Engineer: The target is a probable phosphoglycerate mutase from Actinomycetes.

Target sequence: MTTVLLVRHGQSTWNAAGLMQGQTAHVPLSELGHEQARAAAAELRELRPGAMVASDLHRAVQTAEHCMAATGRRFTTTPALREQGYGVLEGRPSRELWDVVDWTDVHWAAQGGESLAQLHARVAGYLSDLQAAPPADVVALVTHGDTIRAAQAVVAGHGPEAMPHTTPHNGSITRLEL

Starting minibinder sequence: MPGYTKEQARAFSERMLGISKEEIAINTAQKEKAAKMKDQKLGSRLVEKYDDVIRALYIIKGESEKILAELEQ

Modelled complex:
Amino acid sequence: MTTVLLVRHGQSTWNAAGLMQGQTAHVPLSELGHEQARAAAAELRELRPGAMVASDLHRAVQTAEHCMAATGRRFTTTPALREQGYGVLEGRPSRELWDVVDWTDVHWAAQGGESLAQLHARVAGYLSDLQAAPPADVVALVTHGDTIRAAQAVVAGHGPEAMPHTTPHNGSITRLEL
Amino acid sequence: MPGYTKEQARAFSERMLGISKEEIAINTAQKEKAAKMKDQKLGSRLVEKYDDVIRALYIIKGESEKILAELEQ
């Protein structure tokens, strides 16, 4: 049995501005985001992860750097832990997405982005590989809001149509058993 | 901007400059409306929220301007 501790990166500058990020790589943490990451790192230290892996997107790397400083645990990166890609919609105000996206269609994707079904499959594949060859009994995964929703569905044995509607807060830690 | 050509970096930065300017104007107008609300407690909370958003948008605007200025050199 492998425990995964899913850390949602701290607030980014685009979170603060209400802009869609997706897989836009170079968006940094805001000042509040750094505070949230330090608080998450302190909590993570008490949970004593034996390994840490982060999304390769800058906001996740910055969060993982805080976690490394607090835990003494180095991390590797992977694109498998990236946020849902929103392609051409990245940078648009999030309020604009409400009129464009059919939230009930798990196969809909913006041009150059990912559908919920594709996100779910990518996360399912990653968690399956992790379970088959876990680097430790407790693994910290520094990742993104929609990726955590997908992970929750995968572990519960649910498809993308049943992904939780609630997105974890920036800097939160979600525990799942594989 | 790693992995971007000069043309891609310019296009992205021009787009983000435009979006940030538009969003600053929209959120500034909403902040002014919130400041005049009858319910002063709610109005103050909304003003603080809009200030946070506007501050973040100015950071994005400044970063976009810096990149565009560097590309002109």
């Amino acid at each position: 049995m492998t425990t995964v501790l899913l850390v949602r990166h701290g607030q980014s500058t685009w979170n603060a501005a209400g802009l869609m990020q997706g897989q836009t790589a170079h968006v940094p943490l805001s000042e509040l985001g750094h505070e949230q990451a330090r608080a998450a790192a302190a909590e993570l230290r008490e949970l004593r992860p034996g390994a840490m892996v982060a999304s390769d997107l800058h906001r996740a790397v910055q969060t993982a750097e805080h976690c490394m400083a607090a835990t003494g645990r180095r991390f590797t990166t992977t694109p498998a832990l990236r946020e849902q890609g929103y392609g051409v919609l990245e940078g648009r105000p999030s309020r604009e997405l409400w009129d464009v996206v059919d939230w009930t269609d798990v196969h809909w994707a913006a041009q150059g982005g990912e559908s919920l079904a594709q996100l779910h499959a990518r996360v399912a594949g990653y968690l399956s590989d992790l379970q088959a060859a876990p680097p430790a009994d407790v693994v910290a995964l520094v990742t993104h809001g929609d990726t955590i929703r997908a992970a929750q569905a995968v572990v519960a044995g649910h498809g993308p149509e049943a992904m939780p509607h609630t997105t974890p807060h920036n800097g939160s830690i979600t525990r799942l058993e594989l | 901007m790693p992995g971007y050509t000069k043309e891609q970096a310019r296009a992205f930065s021009e787009r983000m400059l435009g979006i940030s300017k538009e969003e600053i104007a929209i959120n500034t107008a909403q902040k002014e409306k919130a400041a005049k609300m009858k319910d002063q407690k709610l109005g103050s909370r909304l003003v603080e929220k809009y200030d946070d958003v506007i501050r973040a948008l100015y950071i994005i605007k400044g970063e976009s301007e810096k990149i565009l200025a560097e590309l002109e050199q």

Analyst: Every structure and every gain, loss or tie discussed here is a computational estimate, not a measurement.

Engineer: How do the binder mutations R15L and I60K compare with the starting design?

Analyst: The variant probably underperforms it, so the start stays. R15, in helix 1, hydrogen-bonds to the backbone of target E90, and I60, in helix 2, rests against target W14. Leucine's side chain cannot make that bond, and lysine puts a charge beside an aromatic ring. Either could hurt, but the variant has no reliable pose to inspect.

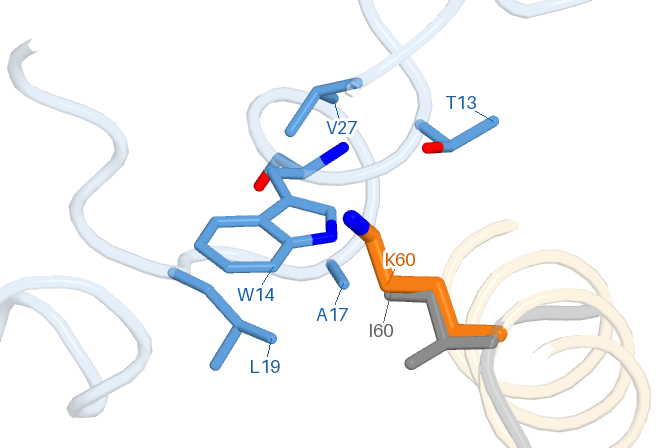
I60K near target T13, W14 and A17, with the old side chain gray, the new one orange and target residues blue. The close-ups each come from a single predicted structure, whose polar contacts are dashed; some don't hold up in repeat predictions, and the text doesn't count them.

Engineer: Do M1T, Y4H and R15F raise binding?

Analyst: No, they lower predicted binding and are dropped. In the binder's opening loop, M1 grazes target H26 and Y4 lies against it. The variant cannot be placed with confidence. A smaller ring at position 4 or the loss of R15's hydrogen bond might be responsible.

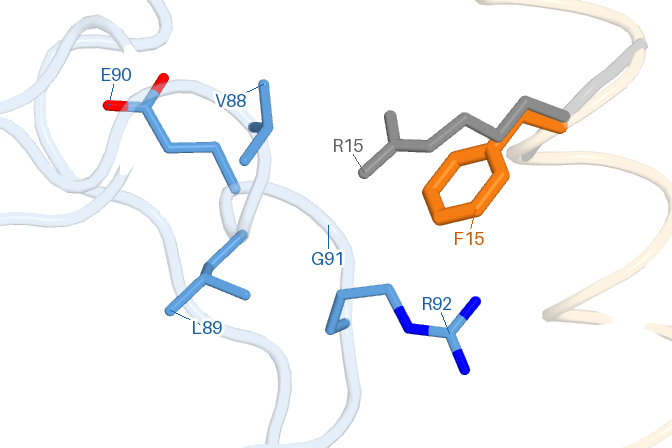
R15F beside target E90, G91 and R92.

Engineer: In which direction do R15F, I26Y and E63F push binding?

Analyst: Downward, by prediction, so the start remains. I26 in helix 1 only brushes target R95, as E63 in helix 2 does target P28. Adding rings there while removing the hydrogen-bond donor at 15 leaves no dependable pose, and the effects cannot be separated.

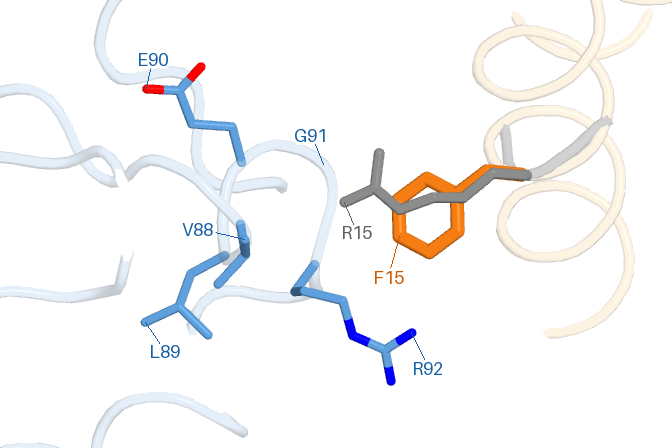
R15F against the target loop from V88 to R92.

Engineer: How do R15L, I19H and L57H fare against the best design so far?

Analyst: They probably underperform it and are set aside. I19 in helix 1 contacts target G91, and L57 in helix 2 covers target A17. Polar histidines may suit these small residues poorly, though R15's bond is also removed and the variant's placement is uncertain.

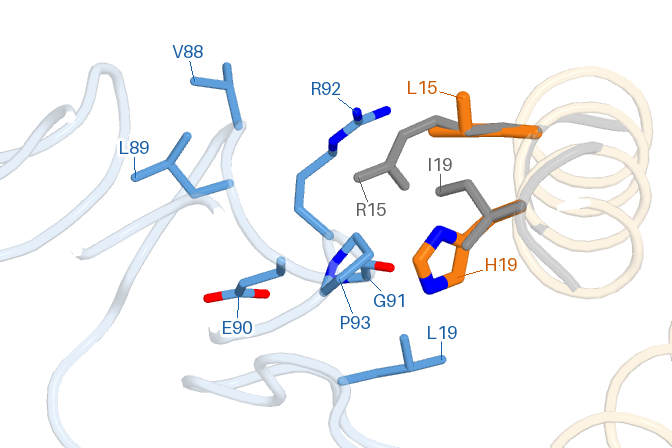
I19H and R15L near target L19, E90, G91 and P93.

Engineer: Does M1L raise binding?

Analyst: It does, by a large predicted margin, and this becomes the best design so far. Methionine in the opening loop just reaches target H26, whereas leucine has no lasting target contact, and binder Y4 loses its contact with H26 too. The contacts don't explain the gain.

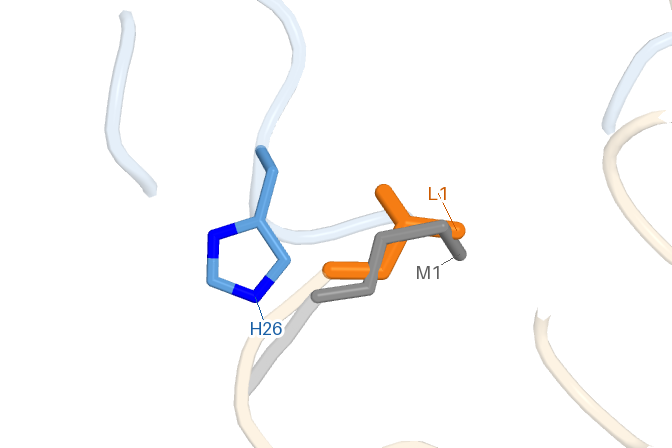
M1L with target H26.

Engineer: Which way do L1M, P2S and A56V move binding?

Analyst: Sharply downward in the prediction, so none is kept. L1M reverses the previous gain, P2S replaces a loop proline lying against target H26, and A56V enlarges a helix 2 residue nestled against target A16 and A17. Valine may crowd that spot, but no convincing pose emerges, and the reversal alone could account for much of the loss.

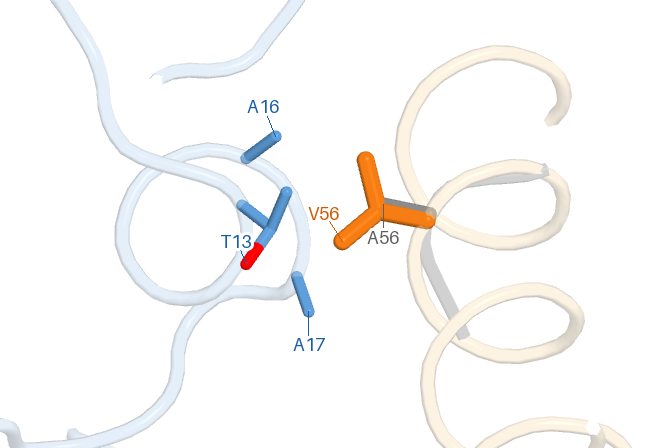
A56V facing target T13, A16 and A17.

Engineer: How do R15Y and I26E compare with the best design so far?

Analyst: They probably match it and are not carried forward. Tyrosine keeps the hydrogen bond to the backbone of target E90, suggesting that position 15 can do without a positive charge. Glutamate only skims target R95, where I26 now packs. Binder Y4 gains contact with target H26, and binder I19 with target L19 and G91, without a net benefit.

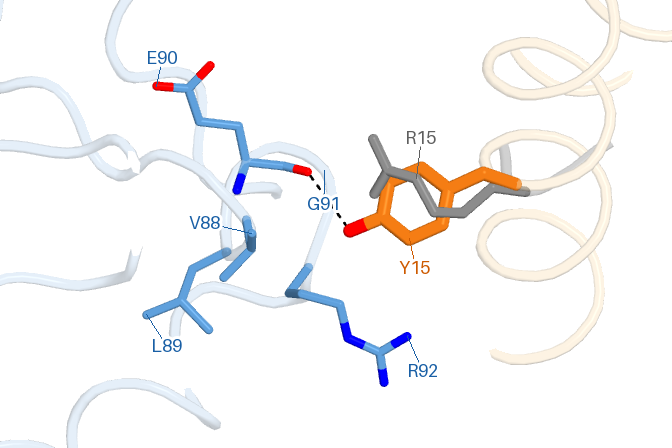
R15Y alongside target E90, G91 and R92.

Engineer: Do V53I and E72A strengthen binding?

Analyst: They are predicted to, and both helix 2 mutations are kept. Isoleucine meets target A17 as valine does, while position 72 has no stable target contact before or after. The larger side chain may fit more snugly, or the pair may favor the helix, but neither mutation can be credited alone.

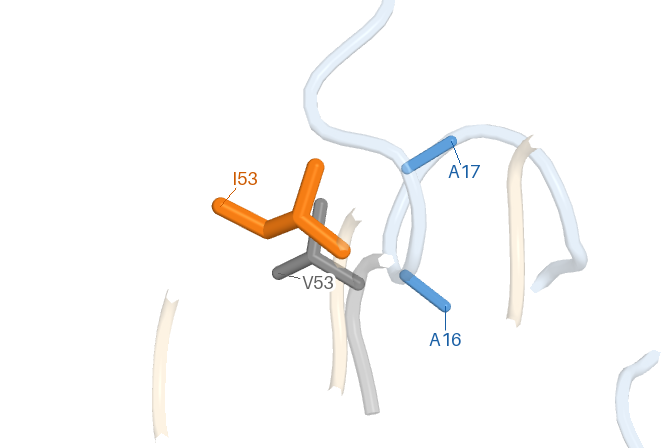
V53I next to target A16 and A17.

Engineer: Where do P2S, R15H and E63M take binding?

Analyst: Far downward, as modelled, so they are discarded. In the best design so far, P2 rests on target H26 and hydrogen-bonds to it through its own backbone, R15 bonds to the backbone of target V88 and E90, and E63 has no lasting contact. Histidine may be too short to reach that backbone, and serine may loosen the binder's loop, but the new pose is too uncertain to tell.

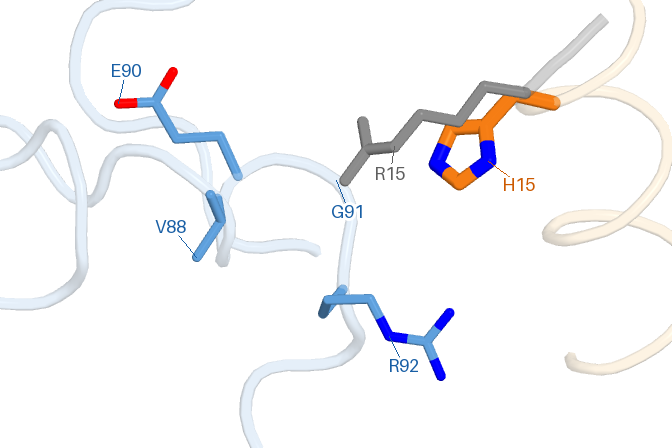
R15H near target V88, E90 and G91.

Engineer: How do R15Q, M16R and A56S affect the binder?

Analyst: It probably falls far below the best design so far, which stays. M16 in helix 1 lies against target W14 and G91, so arginine brings charge to a largely nonpolar contact. Glutamine shortens the donor at 15, and serine adds polarity against target A16 and A17. Any of these could explain why no clear pose results.

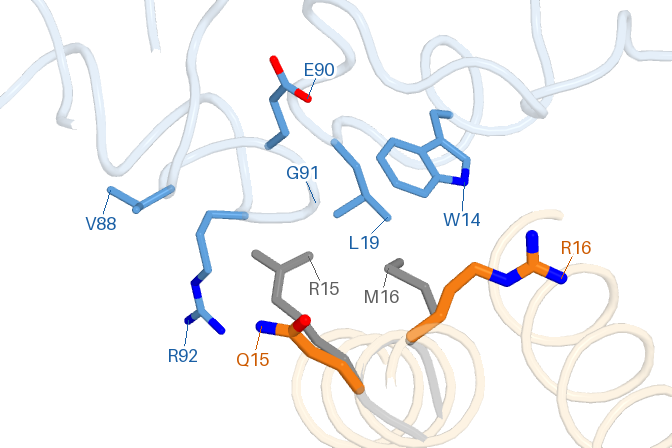
R15Q and M16R with target W14, L19, E90 and G91.

Engineer: Do P2L, E23T and I60Q raise binding?

Analyst: No, predicted binding drops steeply, and they are left behind. E23 in helix 1 touches target P93 and forms a salt bridge with target R95, although it also sits near the like-charged target E96. Threonine cannot keep that bridge, glutamine offers target W14 a more polar partner, and leucine replaces the proline at target H26. With no reliable pose, the cause remains open.

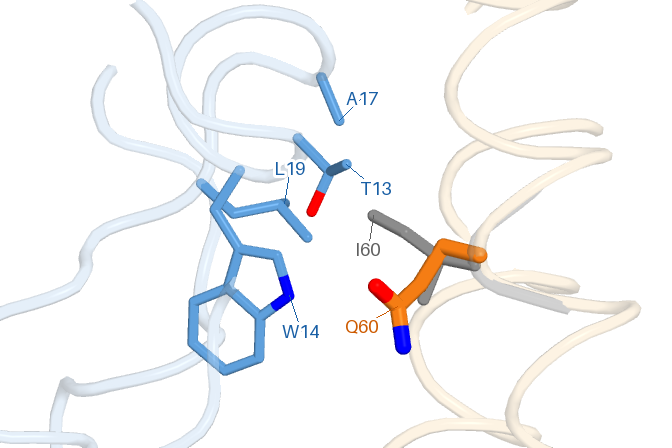
I60Q beside target T13, W14 and A17.

Engineer: In which direction do Y4Q, I26Q and A56I push binding?

Analyst: Strongly downward, by prediction, and none is retained. The ring against target H26 goes, the light touch on target R95 is altered, and a bulky side chain faces target A16 and A17. The variant finds no trustworthy placement. Position 56 may need alanine, though valine, serine and isoleucine each arrive with other mutations.

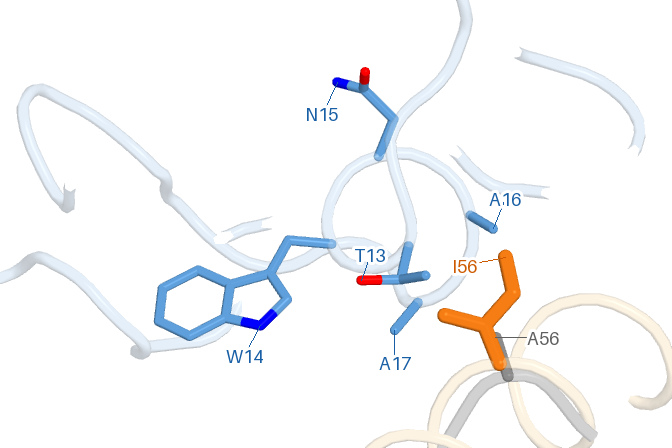
A56I against the target helix from T13 to A17.

Engineer: How do R15Y, I19Y and E22Q compare with the best design so far?

Analyst: They probably outperform it, and all three helix 1 mutations carry forward. The pose shifts. Y15 hydrogen-bonds to the backbone of target G91, where arginine reaches V88 and E90. Y19 trades isoleucine's contact with target G91 for packing against target L19 and P93 and a hydrogen bond to the backbone of target A17. Position 22 still has no steady partner.

Elsewhere, binder M16 moves from target G91 to L19, binder D52 meets target L32, and binder R55 forms a salt bridge with target E31. Binder L1 leaves target H26, and binder E23 leaves target P93. Tyrosine's ring and hydroxyl plausibly suit this mix of nonpolar side chains and exposed backbone. R15Y also appears in the earlier tie, which hints at a role for Y19, but no step isolates it.

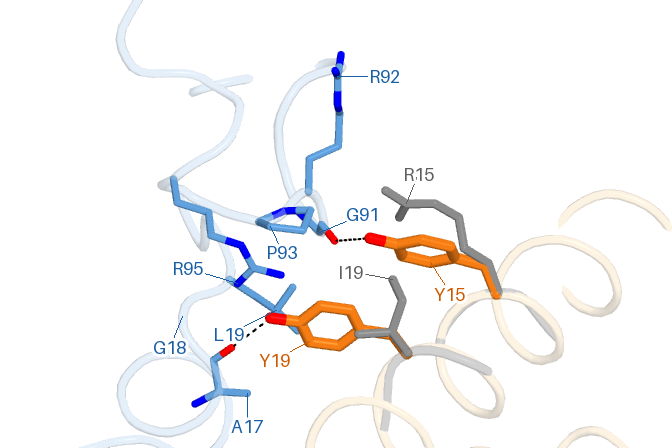
I19Y and R15Y among target A17, L19, G91 and P93.

Engineer: Does E23W raise binding?

Analyst: No, it greatly lowers predicted binding, so E23 stays. Tryptophan replaces the helix 1 carboxylate paired with target R95, and the binder no longer has a well-defined pose. The loss belongs to this single mutation, probably through the missing salt bridge, though the ring's bulk may contribute.

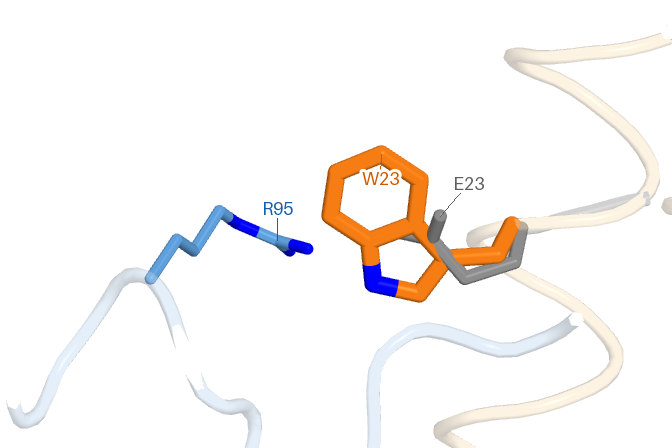
E23W with target R95.

Engineer: Which way does R55T push binding?

Analyst: Far downward in the prediction, so R55 stays. Threonine in helix 2 still touches target E31 but cannot form arginine's salt bridge, and binder M16's renewed contact with target G91 does not compensate. This suggests that the charge pairing matters more than contact alone.

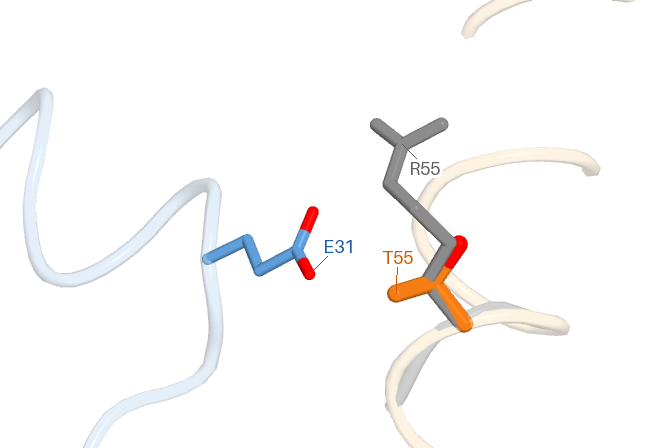
R55T with target E31.

Engineer: Which design is best overall?

Analyst: The one carrying M1L, R15Y, I19Y, E22Q, V53I and E72A. It is predicted to bind far better than the start, with a confidently modelled interface.

Its sequence: LPGYTKEQARAFSEYMLGYSKQEIAINTAQKEKAAKMKDQKLGSRLVEKYDDIIRALYIIKGESEKILAELAQ

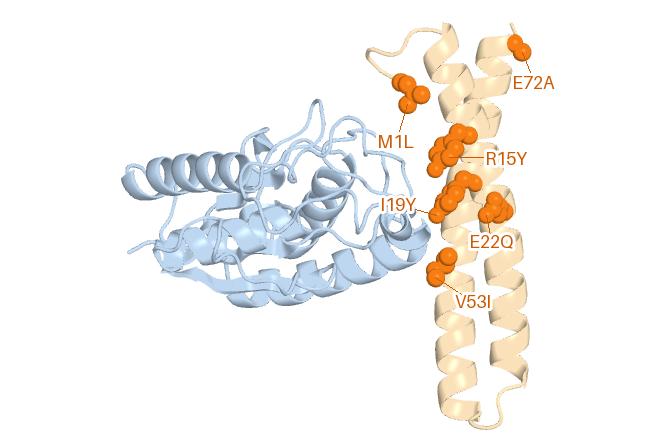
The whole final complex, with the target pale blue, the binder pale orange and side chains that differ from the start as orange spheres.

Engineer: What does this target want from a binder?

Analyst: The predictions favor a nonpolar center supported by salt bridges. Binder F12, M16 and I60 gather around target W14, binder L57 covers target A17, and binder A56, I59 and I60 meet target T13. The clearest evidence at the interface supports an acidic residue at binder position 23 for target R95 and a long basic one at 55 for target E31.

They also favor a long hydrogen-bond donor, arginine or tyrosine, at 15 for the target backbone around E90 and G91. Tyrosine at 19 can both bond to backbone and lie against target L19 and P93. Leucine is preferred to methionine at binder position 1, for reasons the contacts don't reveal.

The predictions argue against breaking either salt bridge. More tentatively, because those mutations come in groups, they disfavor short or nonpolar side chains at 15, anything larger than alanine at 56, and polar or charged residues at 16, 57 and 60.